# A helical minibinder against a DUF397 protein

The starting design is an 89-residue helical minibinder, and its target is a DUF397 domain-containing protein from *Catenuloplanes*.

Target sequence: MITHIPDASTIAVEWHKSSRSASHGQCLEVADLGDTIALRNSREPTGPALVLTVGEMEAFVEGAKSGEFDRYYIFRR

Starting binder: MSKKKLALRAMARIVKFILENMIGKPSDEELEELSNLEDVEDNDEDIDKRMEGLARILNKKADEEDDDDAFASAVDNILAAAAEAKKSS

Predicted structure:
Amino acid sequence: MITHIPDASTIAVEWHKSSRSASHGQCLEVADLGDTIALRNSREPTGPALVLTVGEMEAFVEGAKSGEFDRYYIFRR
Amino acid sequence: MSKKKLALRAMARIVKFILENMIGKPSDEELEELSNLEDVEDNDEDIDKRMEGLARILNKKADEEDDDDAFASAVDNILAAAAEAKKSS
């Protein structure tokens, strides 16, 4: 299975930014590839894309939403 | 593979991507530590130890960068974008 794509512009599906995305800075965009999802830097559309399985993304989302990572101060503000 | 191990692997891969492509290159030592997270043992103690190591790397990078909230913003963007993609499928 592919775990990264060297040039994200070769991914021909729609990329999604959140409505909370900062329009002036770098943000991550997400593309739904079916069984996998891709992440890219919005300011580098020809740069690499990270490819995660849906399971990996779901586990990450659940951990972040449940606060499981908060005790490690990973997302410090 | 347990959900906790899967979440750790996903987090490590996302953090590595953010450091390499958005904020700044990780040191050789940081790259080695992130790569080792892919081979973590599937037990709660080892997973917790590796999560603490990941947090140390992220907190050190946040202190070194003059761009506060870079990781928090990236995580919020991923969570919101994943929710949007889920709606379309």

All structures and changes in binding described here are computed predictions; none has been measured.

Binder helix 1 lies along the target's Gly55–Phe60 helical stretch and reaches the neighboring strands, with binder Arg13 forming a salt bridge to target Glu56. Helix 3 meets target Phe69, Arg71, Tyr72 and Ile74. Helix 4 covers a hydrophobic surface that includes target Leu28, Leu39, Met57 and Phe60. Mutations always refer to the binder, and each variant is made from and compared with the baseline, the best design up to that point.

## Helix 4 and the far end of helix 1

Consider V75I+I78L. Relative to the baseline, predicted affinity is essentially unchanged. Binder Ile75 keeps target Phe75 and also reaches Phe60, while binder Leu78 loses target Met57 but holds Leu28, Leu39 and Phe60. This surface seems to tolerate an exchange of similar aliphatic side chains. The baseline stays.

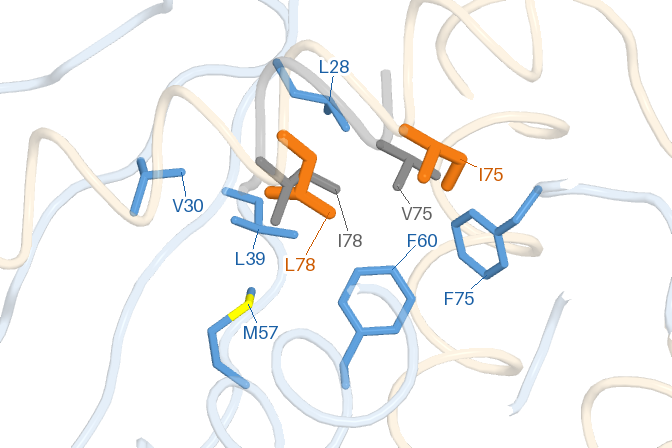
V75I and I78L near target Leu28, Met57, Phe60 and Phe75, with old side chains gray, new ones orange and target residues blue. Only one of the repeated predictions is pictured each time, with dashes for its possible hydrogen bonds; the text goes by what most predictions agree on, which may be fewer bonds.

The D63T+A81S variant is expected to bind about as tightly as the baseline. Neither Asp nor Thr at binder position 63 holds a lasting contact, and Ser81 rests against target Val30 just as alanine does. With so little altered at the interface, a neutral result is unsurprising. Neither mutation is kept.

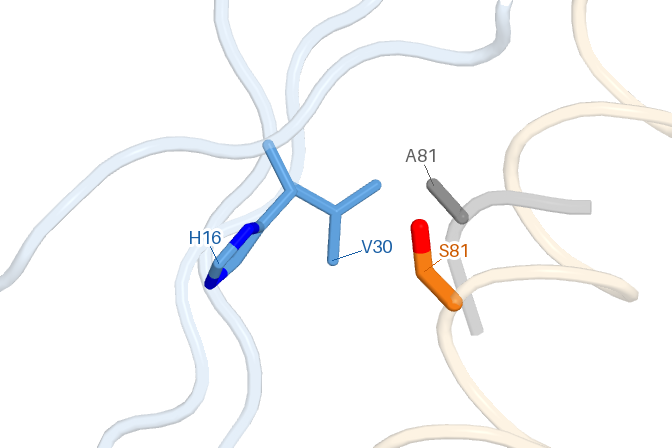
A81S beside target His16 and Val30.

The thing to know about L8F+N21Q is that it strengthens the modelled interaction. Binder Gln21 retains the backbone hydrogen bond to target Asn41, and its longer side chain now reaches Pro48. Position 8 stays off the target with either residue. Gln21 is the more obvious explanation, but the two are not tested apart, and contacts also shift along helix 3. Both mutations enter the baseline.

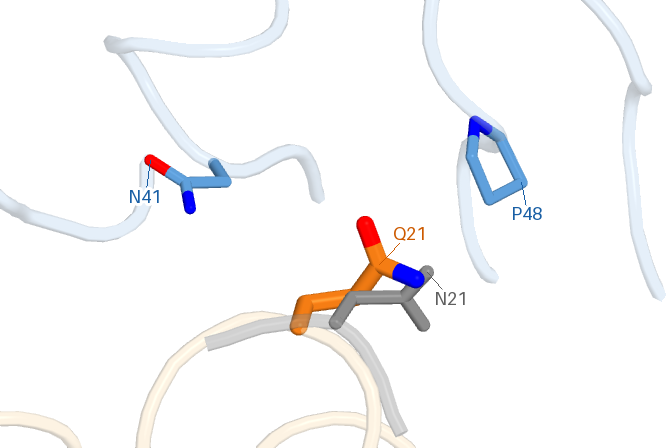
N21Q with target Asn41 and Pro48.

## The hydrophobic core and its borders

D68S+V75T+L79R appears to disfavor binding in the model. Binder Ser68 gives up the aspartate's salt bridge to target Arg76, Thr75 loses target Phe60, and Arg79 abandons the leucine's contact with target Val61. Polar groups probably suit this nonpolar patch poorly, though the missing salt bridge could matter as much. The variant is set aside.

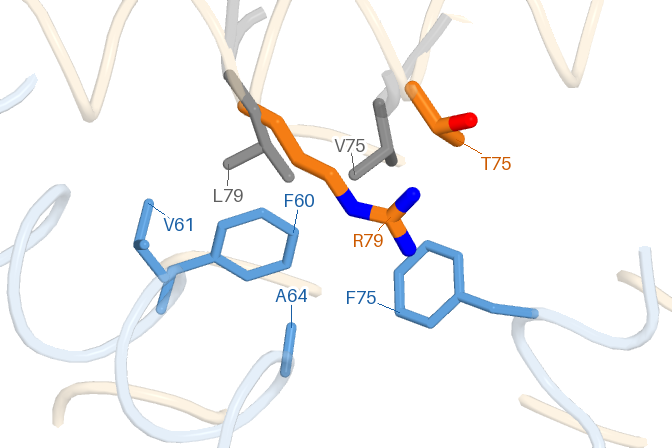
V75T and L79R near target Phe60, Val61, Ala64 and Phe75.

With Q21V+A55E+N77M, predicted binding drops. Binder Val21 still touches target Pro48, but the backbone hydrogen bond to Asn41 is gone. Binder Glu55 trades target Ile74 for Tyr72 and a salt bridge to Arg71, and Met77 spreads across target Arg20–Ala22, Cys27 and Leu28. The whole binder shifts, so the new contacts may come at the expense of the earlier fit. The baseline stands.

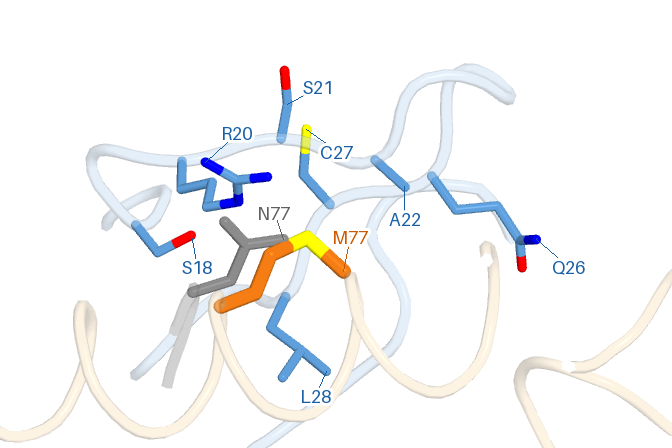
N77M among target Arg20, Ser21, Ala22, Cys27 and Leu28.

Computed against the baseline, L6F+N77S is negative for binding. Binder Phe6 covers the same target residues as leucine, Gly55, Glu56 and Ala59, and Ser77 grazes the target as lightly as asparagine does. Elsewhere, binder Arg13 loses target Leu50 and binder Phe17 loses target Pro48. The larger ring may unsettle helix 1, but the contacts give no firm explanation. Both mutations are dropped.

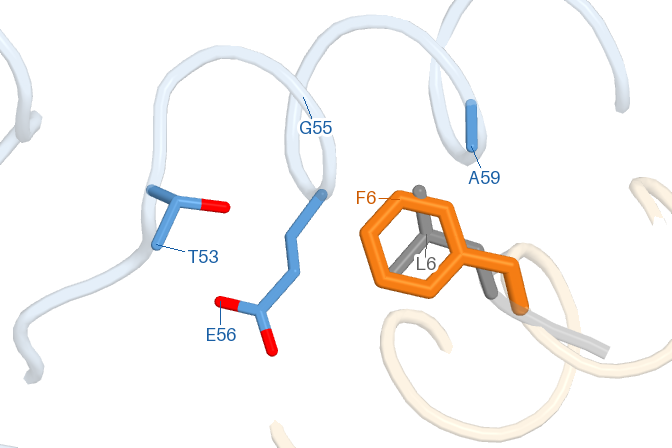
L6F over target Gly55, Glu56 and Ala59.

Consider E52W+S73R+A74V: predicted affinity is neither raised nor lowered appreciably. Binder Trp52 lies against target Tyr72, as the glutamate does, and position 73 still only brushes target Arg77. Binder Val74 makes firmer contact with target Leu28. These border positions seem to accept extra bulk without rewarding it, and the baseline is retained.

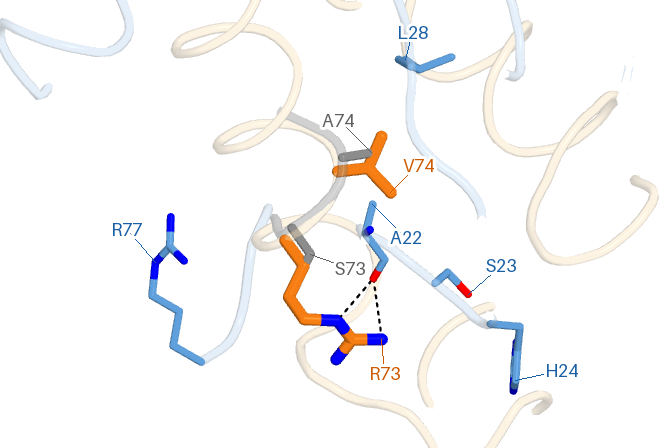
S73R and A74V with target Ser23, His24, Leu28 and Arg77.

## Around the target's Phe60 and C-terminal tail

The I14G+A72Q variant is expected to bind less tightly than the baseline. Binder Ile14 fills space against target Leu52 and Phe60, and glycine loses both contacts. Binder Gln72 adds hydrogen bonds to the backbone of target Phe75 and Arg76 but lets go of Arg77. A gap in the core, together with glycine's poor helix propensity, plausibly outweighs those bonds. The variant is not kept.

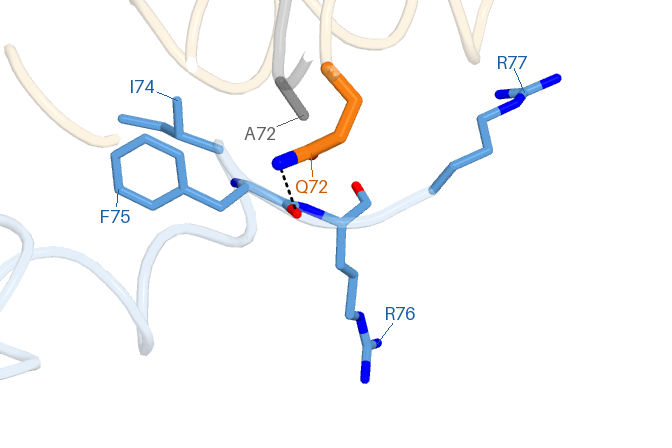
A72Q alongside target Ile74, Phe75, Arg76 and Arg77.

D69F+S88A weakens the predicted interaction. In the loop before helix 4, binder Asp69 lies against target Arg77, whereas phenylalanine finds no lasting partner. Binder Ala88 loses the serine's faint touch on target Glu14 and His16, and binder Asn59 parts from target Tyr73 and Arg76. An acid probably suits this arginine-bearing tail better than an unpartnered ring. The baseline is unchanged.

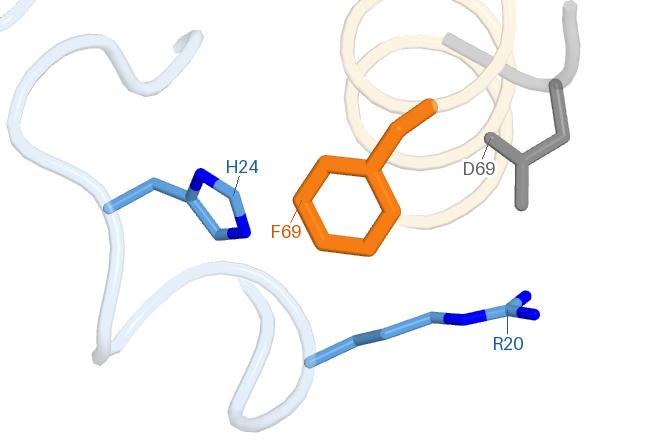
D69F with target Arg20 and His24, the old binder overlaid on the new pose.

## The binder's aromatic side chains

F17W+A81D appears, by computation, to disfavor binding. Binder Trp17 keeps most of the phenylalanine's site, including target Leu28, Leu39 and Leu50, and hydrogen-bonds to the Pro48 backbone, but loses Ala49. Binder Asp81 gains hydrogen bonds to target Ser18 and Ser21 while placing a charge against Val30. Either the bulkier ring or the cost of stripping water from that carboxylate could be responsible. Neither mutation is adopted.

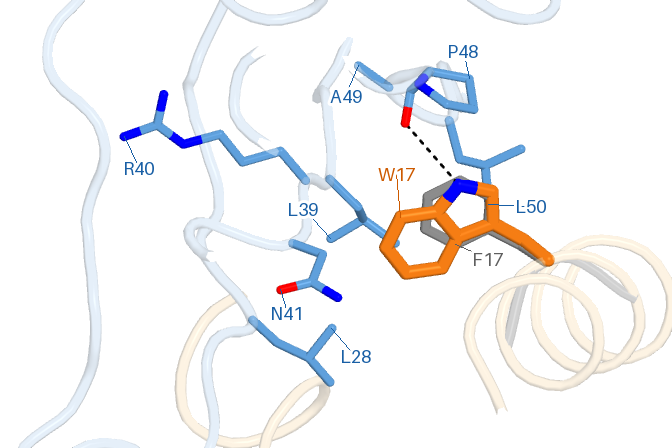
F17W among target Leu28, Leu39, Arg40, Pro48, Ala49 and Leu50.

With V15K+F17L+D48E, binding falls sharply, per the model. Binder Leu17 keeps target Leu28 and Leu39 but cannot reach Arg40 or Pro48–Leu50. Binder Glu48 preserves the salt bridge to target Arg71 but loses the hydrogen bond and packing with Tyr72. Lys15, like valine, only skims target Ile74. An underfilled site at position 17 is a likely contributor, although it is not isolated here. The variant is discarded.

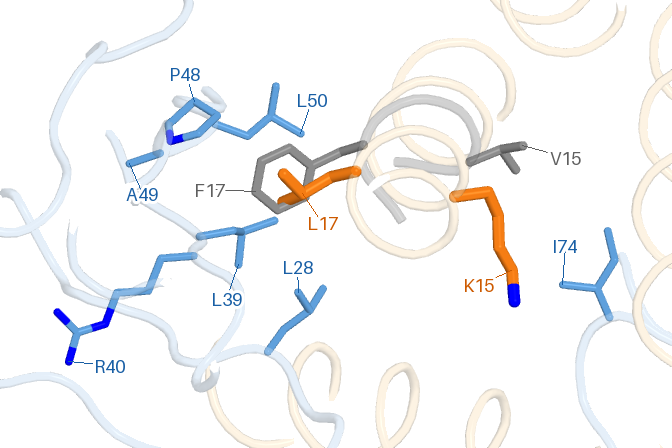
F17L and V15K with target Leu28, Leu39, Pro48, Leu50 and Ile74.

The computed outcome for L58Y+F71D is negative for binding. In the baseline, binder Leu58 and Phe71 both press against target Ile74, and Phe71 also meets target Phe75. Tyr58 moves over to target Phe75, Asp71 disengages, and binder Leu54 loses Ile74 too. The hydrophobic stretch of the target's tail is left less well covered, which probably explains the loss. The baseline holds.

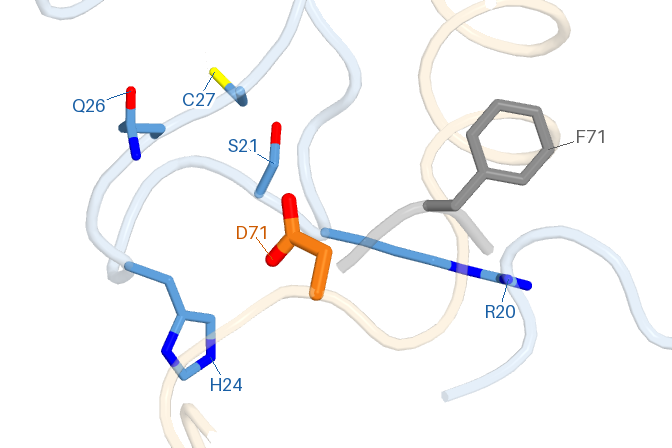
F71D with target Arg20, Ser21, His24, Gln26 and Cys27, the old binder overlaid on the new pose.

## The polar rim and the binder's C-terminus

Consider D69E+N77D, which leaves predicted affinity about level with the baseline. Binder Glu69 keeps both the negative charge and the contact with target Arg77. Binder Asp77 turns a glancing approach into a hydrogen bond with target Ser18. Such a bond may gain little if it merely replaces one to water. The mutations are not carried forward.

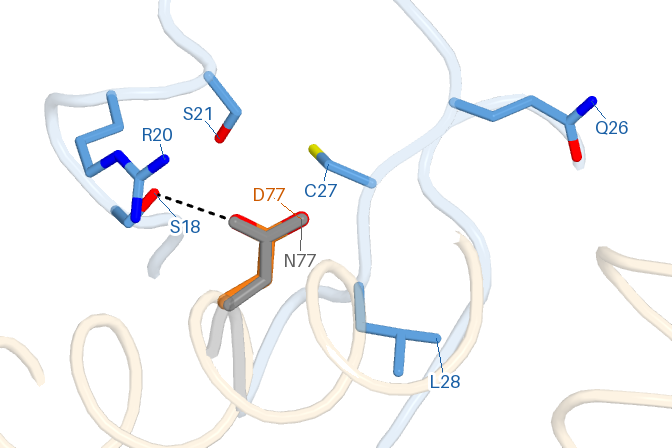
N77D near target Ser18, Arg20, Ser21 and Cys27.

The S73E+A85L+S88I variant is expected to bind more tightly than the baseline. Binder Leu85 extends from target His16 to Val30 and Asp32. Ile88 reaches target Ile37, Met57, Glu58 and Val61, a patch the serine leaves unused, and neighboring binder Lys87 gains a salt bridge to target Asp32. Glu73 remains at the fringe of target Arg77. Burial of more nonpolar surface is the likeliest cause, though the credit cannot be divided. All three join the baseline.

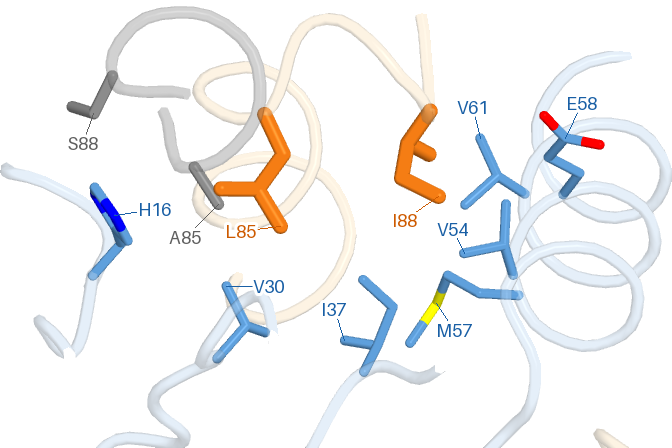
A85L and S88I with target His16, Val30, Ile37, Met57, Glu58 and Val61.

A62L+A80D strengthens the modelled interaction. Binder Leu62 lies against target Arg76, which alanine scarcely reaches. Binder Asp80 adds a hydrogen bond to target Ser18 and a salt bridge to Arg20. Arginine offers both an aliphatic stem and a charged tip, so each of the new pairings makes chemical sense. Both mutations are carried into the baseline.

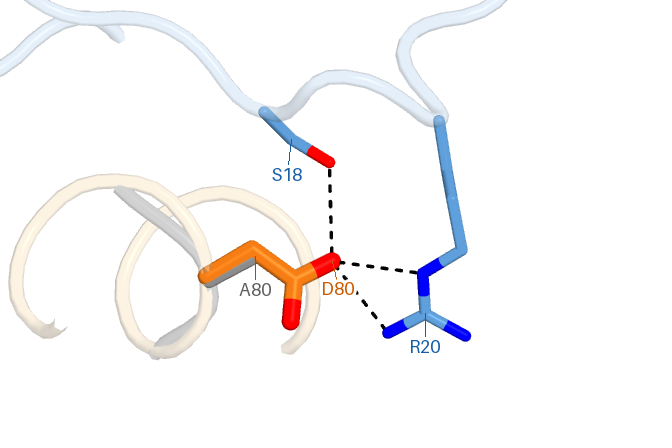
A80D with target Ser18 and Arg20.

## Where helix 1 meets the target's helix

A7Y+F71M+A74V appears to disfavor binding in the prediction. Binder Tyr7 leaves target Ala59 for Phe60, Gly63 and Phe69, while binder Ala10 and Met11 lose target Phe60 and Phe69, respectively. Binder Met71 retains target Phe75 but not Ile74. Val74 again meets target Leu28, as in the earlier neutral variant, so crowding at position 7 or the lost ring at 71 is more suspect. The baseline remains.

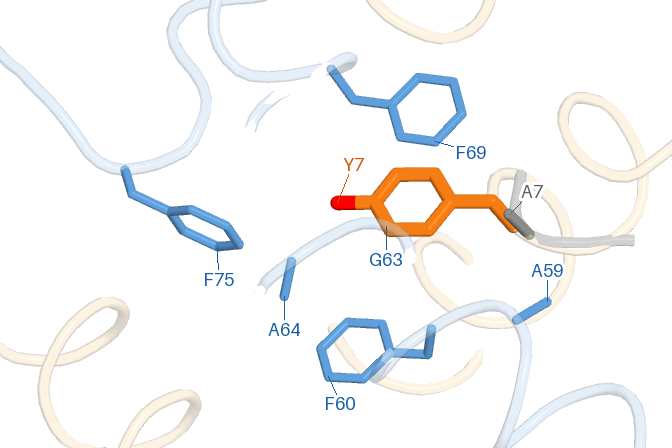
A7Y among target Ala59, Phe60, Gly63 and Phe69.

With A7K+A10Q, predicted binding drops steeply. Binder Lys7 loses the alanine's contact with target Ala59 and finds no replacement. Binder Gln10 hydrogen-bonds to target Glu56 and touches Ile2, but gives up Phe60. Alanines let helices approach closely, and long polar side chains probably disturb that fit. Both mutations are rejected.

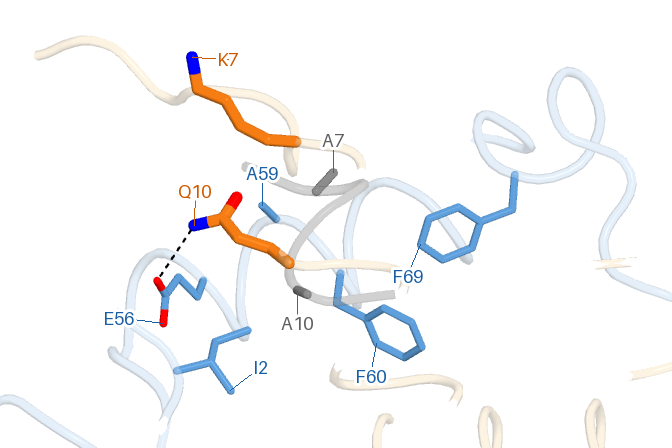
A7K and A10Q with target Ile2, Glu56, Ala59 and Phe60.

Computed against the baseline, A10W+D80S is negative for binding. Binder Trp10 adds target Leu52 and Met57 to its contacts, but binder Arg13 loses its hydrogen bonds to the backbone of target Thr3 and Val51, suggesting that the ring displaces it. Binder Ser80 forfeits the hydrogen bond to target Ser18 and the salt bridge to Arg20. Either loss could account for the result, and the variant is not kept.

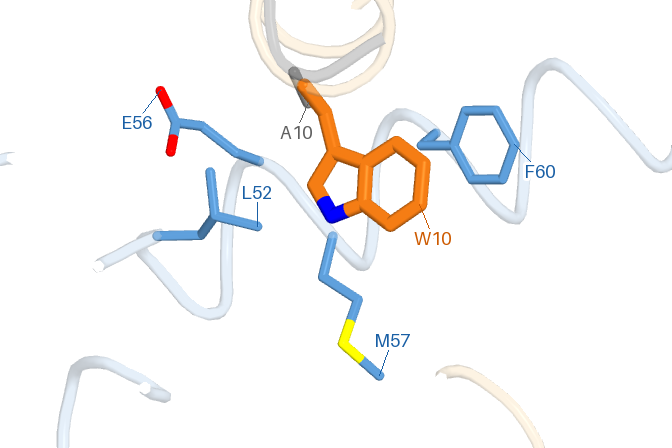
A10W against target Leu52, Glu56, Met57 and Phe60.

## The complete interface

The best design carries L8F+N21Q+A62L+S73E+A80D+A85L+S88I. It is predicted to bind far better than the starting design, and its interface is modelled with confidence.

Final binder: MSKKKLAFRAMARIVKFILEQMIGKPSDEELEELSNLEDVEDNDEDIDKRMEGLARILNKKLDEEDDDDAFAEAVDNILDAAAELKKIS

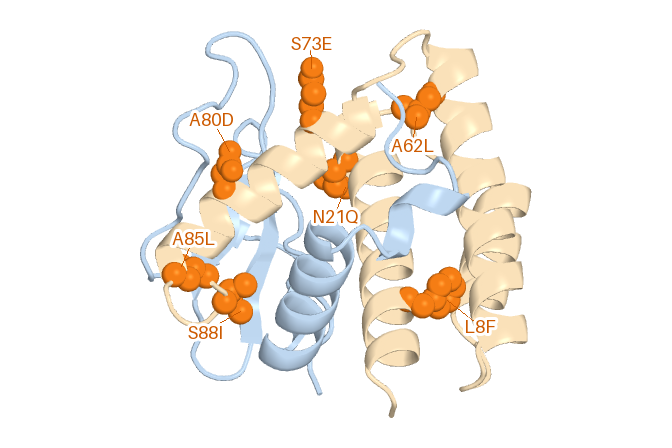
The final complex, with the target pale blue, the binder pale orange and side chains that differ from the start as orange spheres.

## What this target wants

The predictions favor a continuous hydrophobic core, although every mutation was assessed in combination and each single-position preference is an inference. On binder helix 1, they favor alanines at 7 and 10, Ile14 against target Leu52 and Phe60, and Phe17 between target Leu39 and Pro48–Leu50. Binder Leu58 and Phe71 cover target Ile74, and aliphatic residues at 75, 78 and 79 continue the core. Larger aliphatic side chains at 85 and 88 extend it toward target Val30, Met57 and Val61.

Around the core, the favored pairings are binder Arg13 with target Glu56 and nearby backbone, binder Gln21 with target Asn41 and Pro48, and binder Leu62 with target Arg76. Acids at binder positions 48, 68, 69 and 80 suit target Arg71, Arg76, Arg77 and Arg20, respectively.

The predictions argue against enlarging the two helix 1 alanines, changing the size of Phe17, hollowing out the core, placing charges on nonpolar patches and removing partnered acids. Several variants gain contacts yet lose predicted affinity, so new contacts appear most useful when they preserve the existing fit.